Interviewer: The target is antibiotic biosynthesis monooxygenase from Hyphomonadaceae: MLHVYAKITPKPEHYEHAKSAVEAIVPATVKETGCARFEFFTDPNSTTLHLVETWTDQTALDAHYAQPYTKKVFAAYQDWLAKPPEVQTMTRLA

The starting binder is a nanobody, numbered sequentially along its chain: QVQLVESGGGSVQAGGSLRLSCAASGKLSDFRQVGWFRQAPGKEREGVAALYIAMGYPYYADSVKGRFTVSLDNAKNTVYLQMNSLKPEDTALYYCAAAARYRRGIMEPSSYDYWGQGTQVTVSA

Computed backbone of the complex, before any changes:
């Protein structure tokens, strides 16, 4: 299993745009082959967005990044984010 | 073992162009992120241009946006940096970097495991 954490830091004026774009792809994403977890969160102050994901392997995650709806989000994020998305793999400890 | 070898550096007058190449000893598909970094004398190493390979959308430092373009050639296992409209402030040692896993901060040097030796770019006024 591949565990992924992503932190998304929108420009303040684009917070709602960035949030809505990911919300729109969640139903399709959770149905993708190899998607075991795709959970989307905000922080208490509604300033950053967070994804906690689990995929069966790297191939499944790469396929998700290649989906047209995912690419559309990444394209829009070029203008909406204050910094690049911060994506990292995680090892389960418990 | 992963090895990265930069080439294409040199001296050019302001307004000129250079194209840097970074040849990887393995397949580019074995990496998740690649990037170009630079270090001028007396300065910290900084991110210039980088991308998550699977996503395909590059990110650029504000100082180079619109002038530099990163690209990949998977058949040649090579990463390129096209540098146009060069300025004296672009003078630095340029490094290619890669990571096999997703790391926090694609423009941060600490997010990369493999580094080339660097190629010098010098831009004269």
């Amino acid at each position: 299993m591949l565990h992924v954490y992503a932190k998304i830091t929108p420009k303040p004026e684009h917070y709602e745009h960035a949030k809505s774009a990911v919300e729109a792809i969640v139903p399709a994403t959770v149905k993708e082959t190899g998607c075991a977890r795709f959970e989307f969160f905000t922080d208490p102050n509604s300033t950053t967005l967070h994804l906690v994901e689990t995929w069966t392997d790297q191939t499944a995650l790469d396929a998700h990044y290649a989906q047209p709806y995912t690419k559309k989000v990444f394209a829009a994020y070029q203008d909406w984010l204050a910094k690049p998305p911060e994506v990292q793999t995680m090892t389960r400890l418990a | 073992q992963v090895q990265l070898v930069e080439s294409g550096g040199g001296s050019v007058q302001a307004g000129g162009s250079l194209r840097l190449s970074c040849a990887a000893s393995g397949k580019l598909s074995d990496f998740r992120q690649v990037g170009w970094f630079r270090q001028a004398p007396g300065k910290e190493r900084e991110g210039v241009a980088a991308l998550y390979i699977a996503m395909g959308y590059p990110y650029y430092a504000d100082s180079v946006k619109g002038r530099f373009t990163v690209s990949l050639d998977n058949a040649k296992n090579t990463v390129y940096l096209q540098m146009n409209s060069l300025k004296p402030e672009d003078t630095a040692l340029y490094y290619c970097a890669a990571a096999a896993r997703y790391r926090r901060g694609i423009m941060e040097p600490s997010s990369y495991d493999y580094w080339g030796q660097g190629t010098q770019v010098t831009v004269s006024a």

Designer: All structures and binding changes here are computed, and none is confirmed by measurement.

Interviewer: The binder's Arg32, in CDR1, hydrogen-bonds to and rests against the target's Gln58. Predict the consequence of R32H for target engagement.

Designer: Probably much weaker engagement. The design has no reliable placement on the target. Histidine may lack the reach or charge needed here.

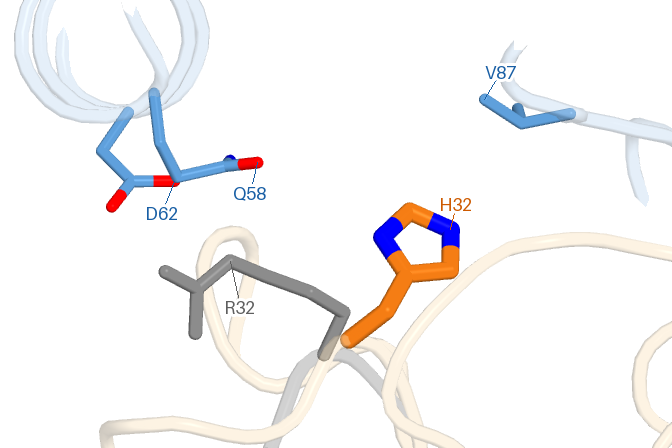
R32H laid onto the parent's pose near Gln58 and Asp62, with the old side chain gray, the new one orange and target residues blue. Dashes in these pictures mark polar contacts in a single prediction; the text follows the consensus of the predictions, so the two can differ.

Interviewer: Leu28 in CDR1 makes no lasting contact, while Arg103 in CDR3 pairs its backbone with the target's Val87. What does L28W+R103S do to affinity?

Designer: It raises predicted affinity, so this becomes the parent sequence. Trp28 also makes no lasting contact, and Ser103 only grazes the target's Val87 and Gln88. The binder's Met55 gains target Val87, and its Tyr57 trades Ala75 for Tyr77 and Pro85, although its Tyr59 loses Pro85 and a hydrogen bond to Gln78. CDR2 may sit better, but neither mutation can be credited alone.

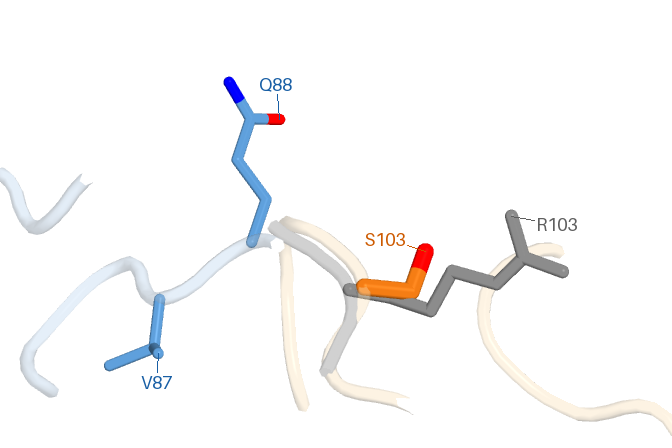
R103S near the target's Val87 and Gln88.

Interviewer: Ala54 in CDR2 brushes the target's Asp62 and Tyr65, and Ser103 brushes Val87 and Gln88. Briefly, what is the expected effect of A54V+S103T?

Designer: It is expected to diminish binding. Val54 meets the target's Asp62 and Thr103 pairs with its Val87 backbone, but the binder's Tyr52 loses its hydrogen bond to Val87. Added bulk may displace CDR2.

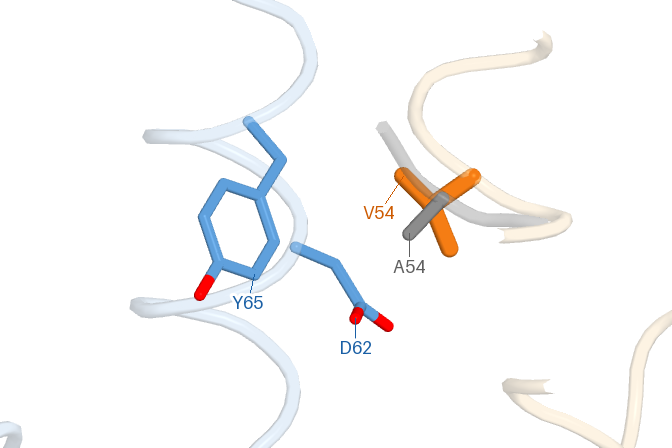
A54V near the target's Asp62 and Tyr65.

Interviewer: Tyr102 in CDR3 lies against the target's Val87 and Gln88 and pairs backbones with Thr89; Ser103 hardly engages. Claim: Y102R+S103L and the parent sequence bind about equally. True or false?

Designer: False; predicted binding is far worse, with no dependable pose. A charged chain may be a poor substitute for a ring beside the target's Val87, though Leu103 could contribute.

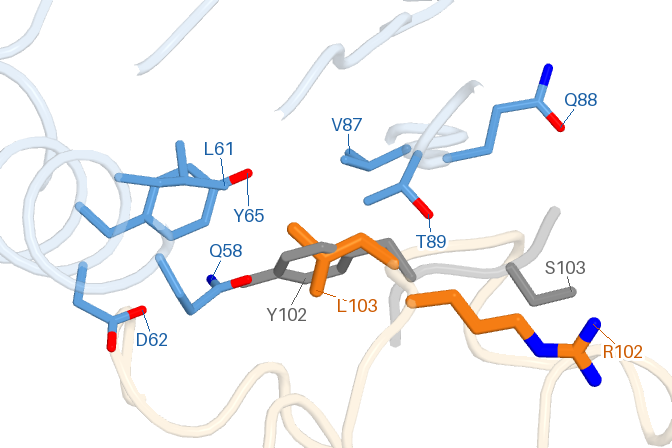
Y102R+S103L near the target's Val87, Gln88 and Thr89.

Interviewer: Tyr52 in CDR2 rests on the target's Pro85 and Val87 and hydrogen-bonds to their backbone. Would binding be better or worse after Y52N?

Designer: Far worse, by prediction. The pose shifts, leaving Asn52 just skimming the target's Tyr65. Asparagine can form hydrogen bonds, but is probably too short to replace the ring and its hydroxyl.

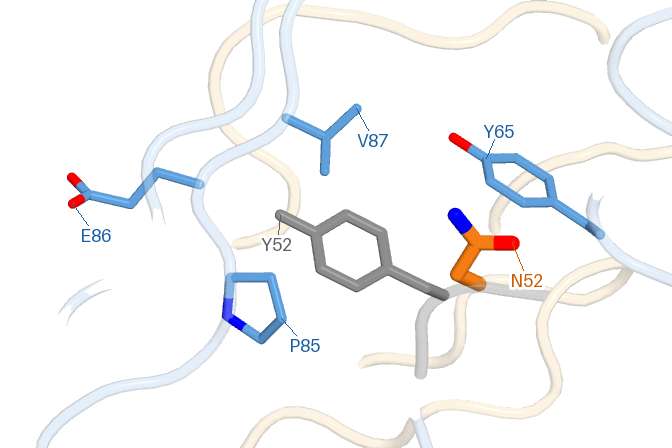
Y52N near the target's Tyr65, Pro85 and Val87.

Interviewer: Take Tyr52, on the target's Pro85 and Val87, with Ala54, at the edge of Asp62 and Tyr65. After Y52I+A54L, is binding more or less avid?

Designer: Much less avid in the model. Ile52 keeps no consistent contact, while Leu54 reaches the target's Asp62. Losing tyrosine's hydrogen bonds probably hurts, and leucine is a poor partner for a carboxylate.

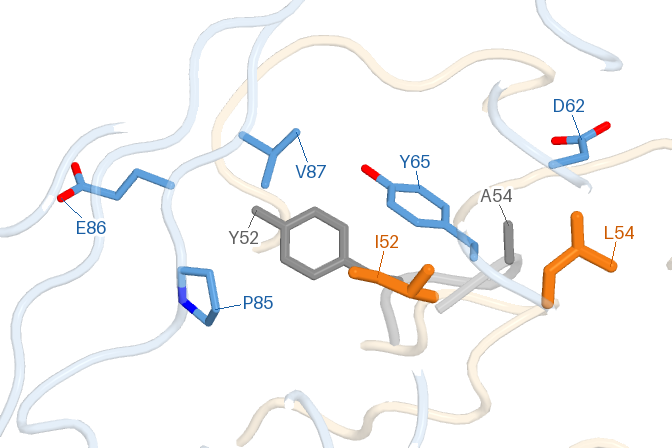
Y52I+A54L near the target's Asp62, Pro85 and Val87.

Interviewer: Tyr52 bonds to the target's Pro85 and Val87, while Arg101 in CDR3 just reaches Thr89. Predict the consequence of Y52L+R101V.

Designer: Probably weaker engagement. Leu52 only brushes the target's Pro85, and Val101 remains marginal at Thr89. Leucine's inability to hydrogen-bond through its side chain is a likely cause.

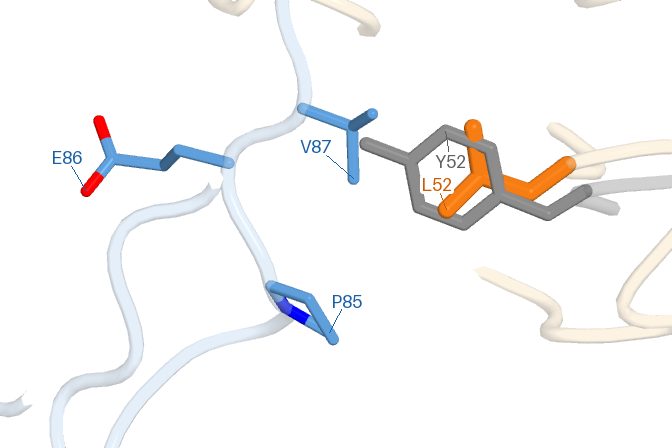
Y52L near the target's Pro85 and Val87.

Interviewer: Tyr59 in CDR2 leans on the target's Lys83 and Pro84. What does Y59D do to affinity?

Designer: Nothing meaningful; predicted affinity holds steady and the parent sequence stays. Asp59 still meets the target's Pro84, though the binder's Ile106 loses that contact and its Pro58 loses a backbone bond to Gln78. The ring seems dispensable.

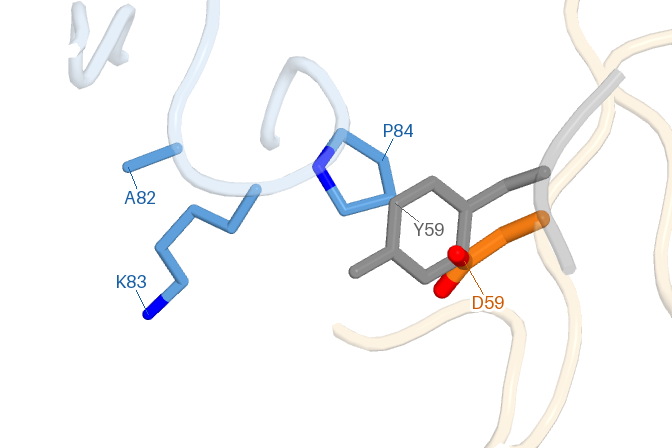
Y59D near the target's Lys83 and Pro84.

Interviewer: Arg32 rests against the target's Gln58, and Tyr102 lines the strand from Val87 to Thr89. In short, what is the expected effect of R32N+Y102L?

Designer: It is expected to diminish binding greatly, and no trustworthy pose emerges. Both replacements are shorter, so either could leave its partners out of reach.

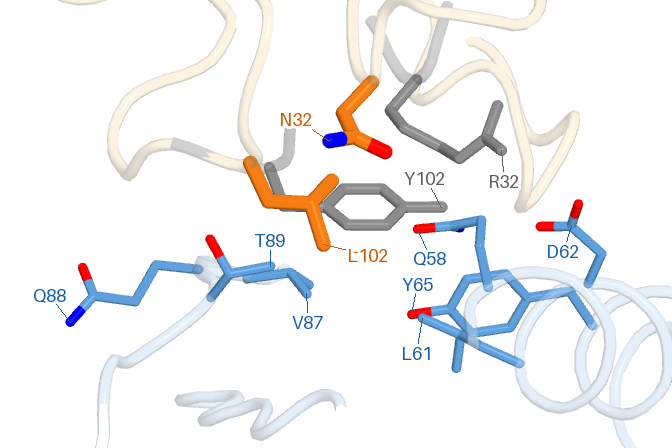
R32N+Y102L near the target's Gln58, Val87 and Thr89.

Interviewer: Arg104 in CDR3 only skims the target's Glu86, Val87 and Gln88. Claim: R104K and the parent sequence bind about equally. True or false?

Designer: False; it is predicted to bind far worse. Lys104 skims the same residues, but the binder's Tyr52 loses its hydrogen bond to target Val87 and its contact with Pro85. Positive charge alone appears insufficient.

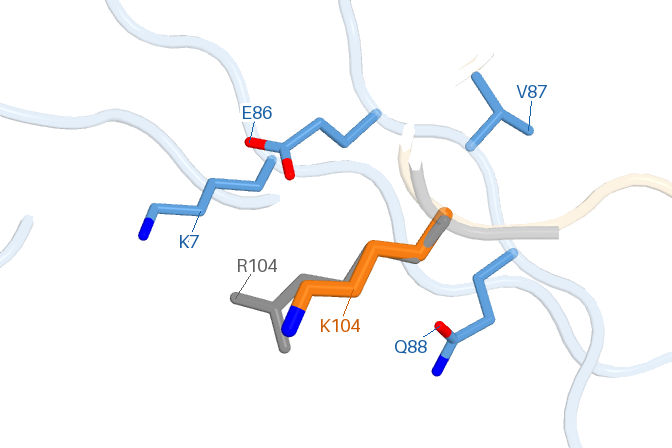
R104K near the target's Glu86, Val87 and Gln88.

Interviewer: From that same light contact around the target's Glu86, would binding be better or worse after R104Y?

Designer: Far worse, the prediction says. Tyr104 lies against the target's Glu86 and hydrogen-bonds to it, so the contacts don't explain the loss.

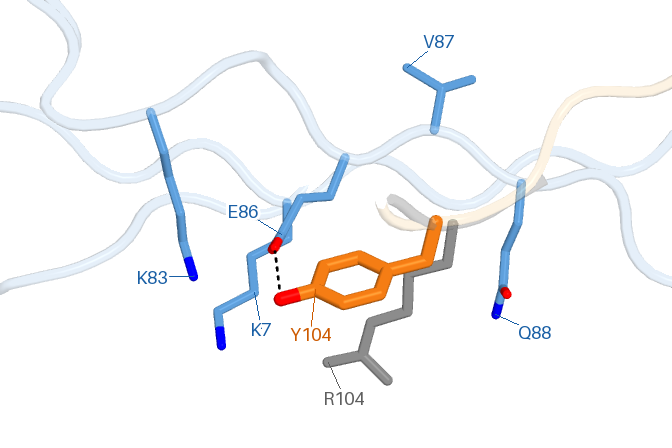
R104Y near the target's Glu86 and Gln88.

Interviewer: Tyr57 in CDR2 spans the target's Phe74, Tyr77, Gln78, Pro84 and Pro85, and Tyr59 meets Lys83 and Pro84. After Y57L+Y59M, is binding more or less avid?

Designer: Much less avid, as modelled. Leu57 retains only the target's Gln78 and Pro85, while Met59 meets Pro84 and Pro85. Since position 59 tolerates aspartate, I suspect the lost ring at 57, which suits that aromatic, proline-lined patch.

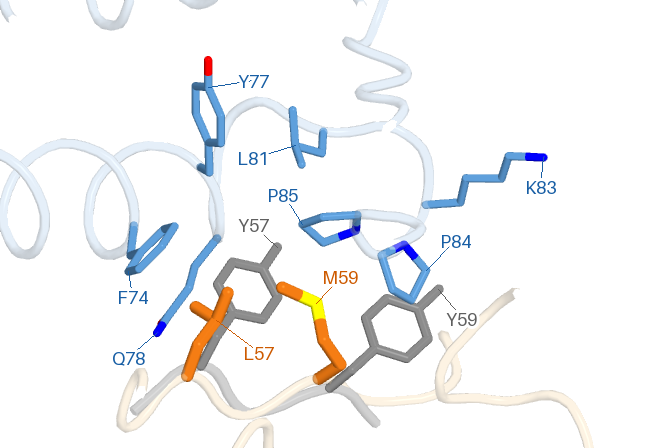
Y57L+Y59M near the target's Phe74, Tyr77, Pro84 and Pro85.

Interviewer: Arg104 sits loosely beside the target's Glu86, Val87 and Gln88. Predict the consequence of R104Q.

Designer: Probably much weaker engagement. Gln104 contacts the target's Glu86 and Gln88 and pairs with its Val87 backbone, yet CDR2 loses contacts with Tyr77, Pro85 and Val87. With lysine, tyrosine and glutamine all faring poorly, arginine's guanidinium group may matter in a way the contacts don't reveal.

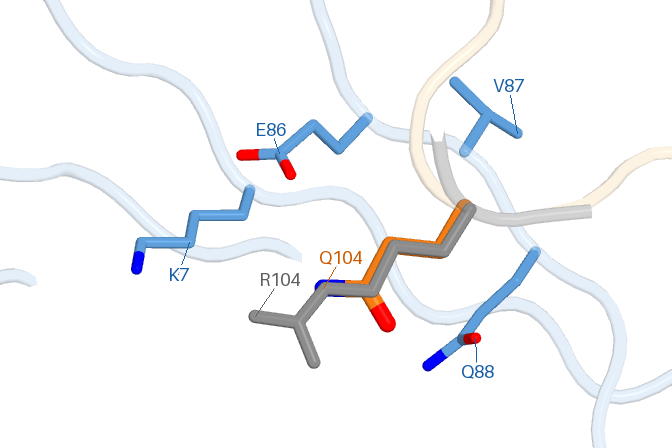
R104Q near the target's Glu86, Val87 and Gln88.

Interviewer: Pro58 in CDR2 touches the target's Gln78 and hydrogen-bonds to it through its backbone. What does P58T do to affinity?

Designer: It raises predicted affinity, and the parent sequence now carries L28W+P58T+R103S. Thr58 keeps the backbone bond, and the binder's Ser103 now pairs backbones with target Val87. Removing proline's constraint may let the binder settle better.

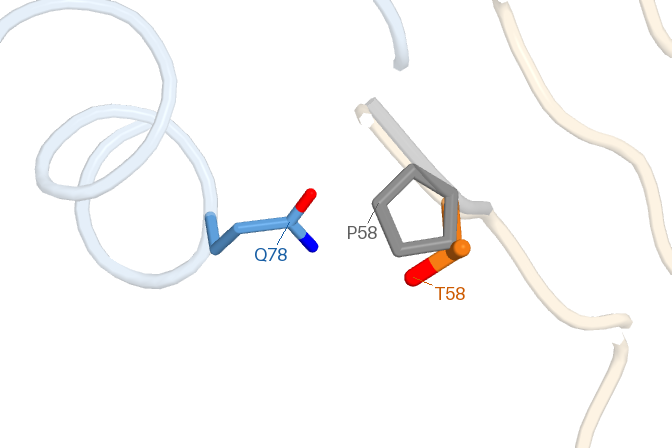
P58T near the target's Gln78.

Interviewer: Tyr52 bonds to the target's Pro85 and Val87; Tyr102 now contacts Tyr65, Val87 and Gln88 and pairs with Thr89. Briefly, what is the expected effect of Y52F+Y102W?

Designer: It is expected to diminish binding sharply. Phe52 keeps the target's Pro85 but forms no hydrogen bonds. Trp102 extends to the target's Val4 and Leu61 but loses the Thr89 backbone pairing. The missing hydroxyl or the larger ring could be responsible.

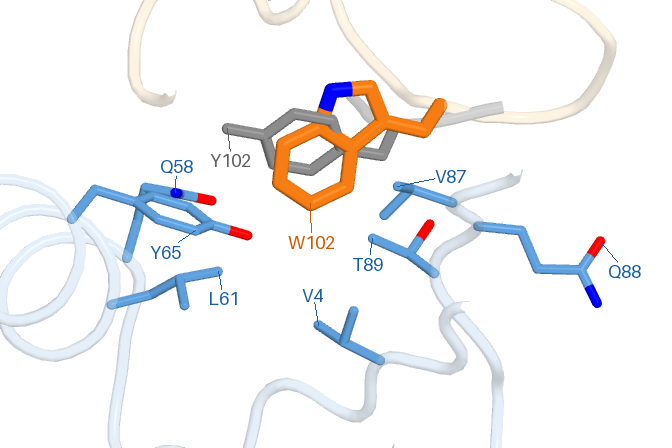
Y102W near the target's Val4, Leu61, Tyr65 and Thr89.

Interviewer: Gly56 in CDR2 grazes the target's Gln78, and Arg101 grazes Thr89. Claim: G56V+R101K and the parent sequence bind about equally. True or false?

Designer: True, by prediction, and the parent sequence stays. Val56 and Lys101 make the same faint contacts, suggesting both sit at the margin.

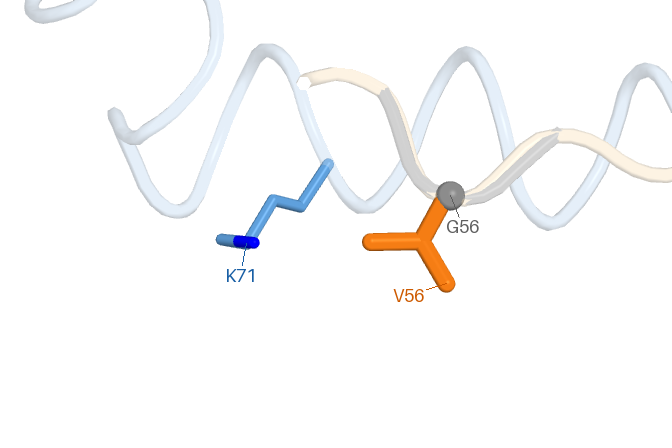
G56V near the target's Lys71.

Interviewer: Met55 in CDR2 nestles among the target's Tyr65, Phe74 and Val87, and Tyr59 touches Pro84. Would binding be better or worse after M55Y+Y59M?

Designer: Far worse, in the model, with no credible pose. A rigid ring may not fit the hydrophobic space that flexible methionine fills, although Met59 could share the blame.

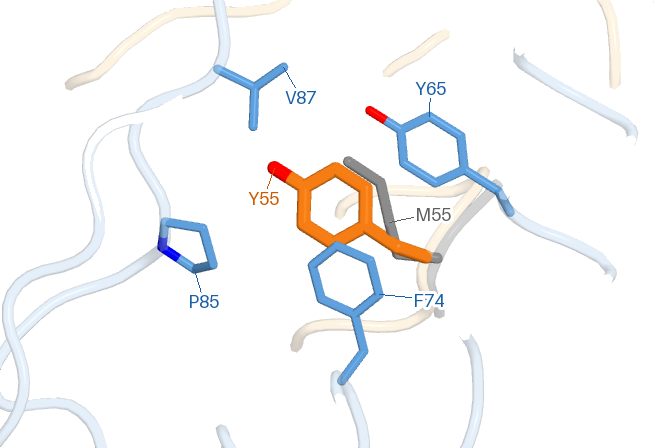
M55Y near the target's Tyr65, Phe74 and Val87.

Interviewer: Tyr57 covers the target's Phe74, Tyr77, Gln78, Pro84 and Pro85, while Tyr102 meets Tyr65 and Val87 through Thr89. After Y57N+Y102F, is binding more or less avid?

Designer: Much less avid, by prediction. Phe102 preserves the old contacts. Asn57 hydrogen-bonds to the target's Phe74 backbone but loses Tyr77 and both prolines, and the binder's Tyr52 loses its bond to Val87. That points to position 57, without isolating it.

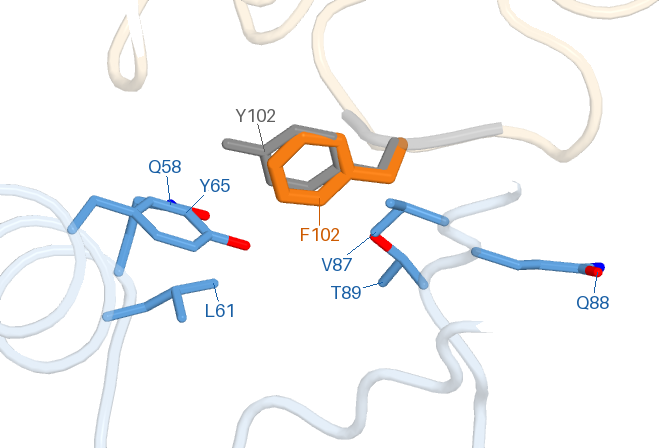
Y102F near the target's Tyr65, Val87 and Thr89.

Interviewer: Which design is best overall?

Designer: L28W+P58T+R103S, which has a confidently modelled interface and is predicted to bind far better than the start: QVQLVESGGGSVQAGGSLRLSCAASGKWSDFRQVGWFRQAPGKEREGVAALYIAMGYTYYADSVKGRFTVSLDNAKNTVYLQMNSLKPEDTALYYCAAAARYSRGIMEPSSYDYWGQGTQVTVSA

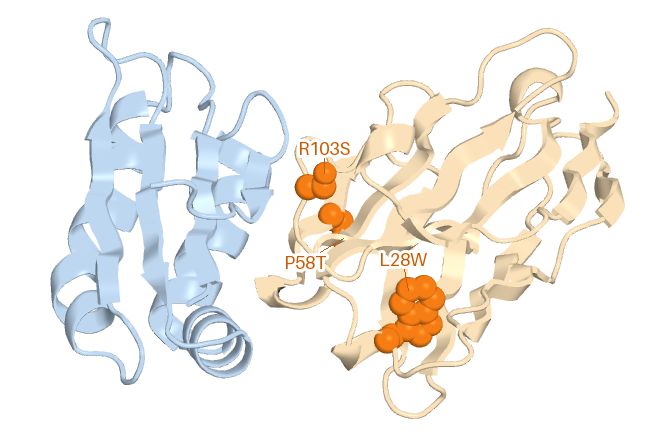
The final complex, with the target pale blue, the binder pale orange and side chains that differ from the start as orange spheres.

Interviewer: What does this target want from a binder?

Designer: The predictions favor a binder that hydrogen-bonds along the target's backbone from Pro85 to Thr89 and covers the neighboring hydrophobic helix faces. Binder position 52 wants tyrosine, with a ring for packing and a hydroxyl for that backbone. Tyr102 and Ser103 pair backbones with the target's Thr89 and Val87. Flexible Met55 and aromatic Tyr57 cover the patch around the target's Tyr65, Phe74 and Tyr77, though these binder residues, like Tyr102, change only alongside other mutations.

The predictions also favor Arg32, which forms a salt bridge with the target's Asp62 in the final model, and Arg104, despite its faint contacts. Threonine beats proline at 58, and Trp28 helps or is tolerated alongside Ser103. Binder positions 56, 59 and 101 allow some variation.

They argue against replacing Tyr52, Arg32 or Arg104 and, less certainly, against enlarging Ala54 or Met55 or shrinking Tyr57. A new contact at the mutated position is no reason in itself to expect tighter binding.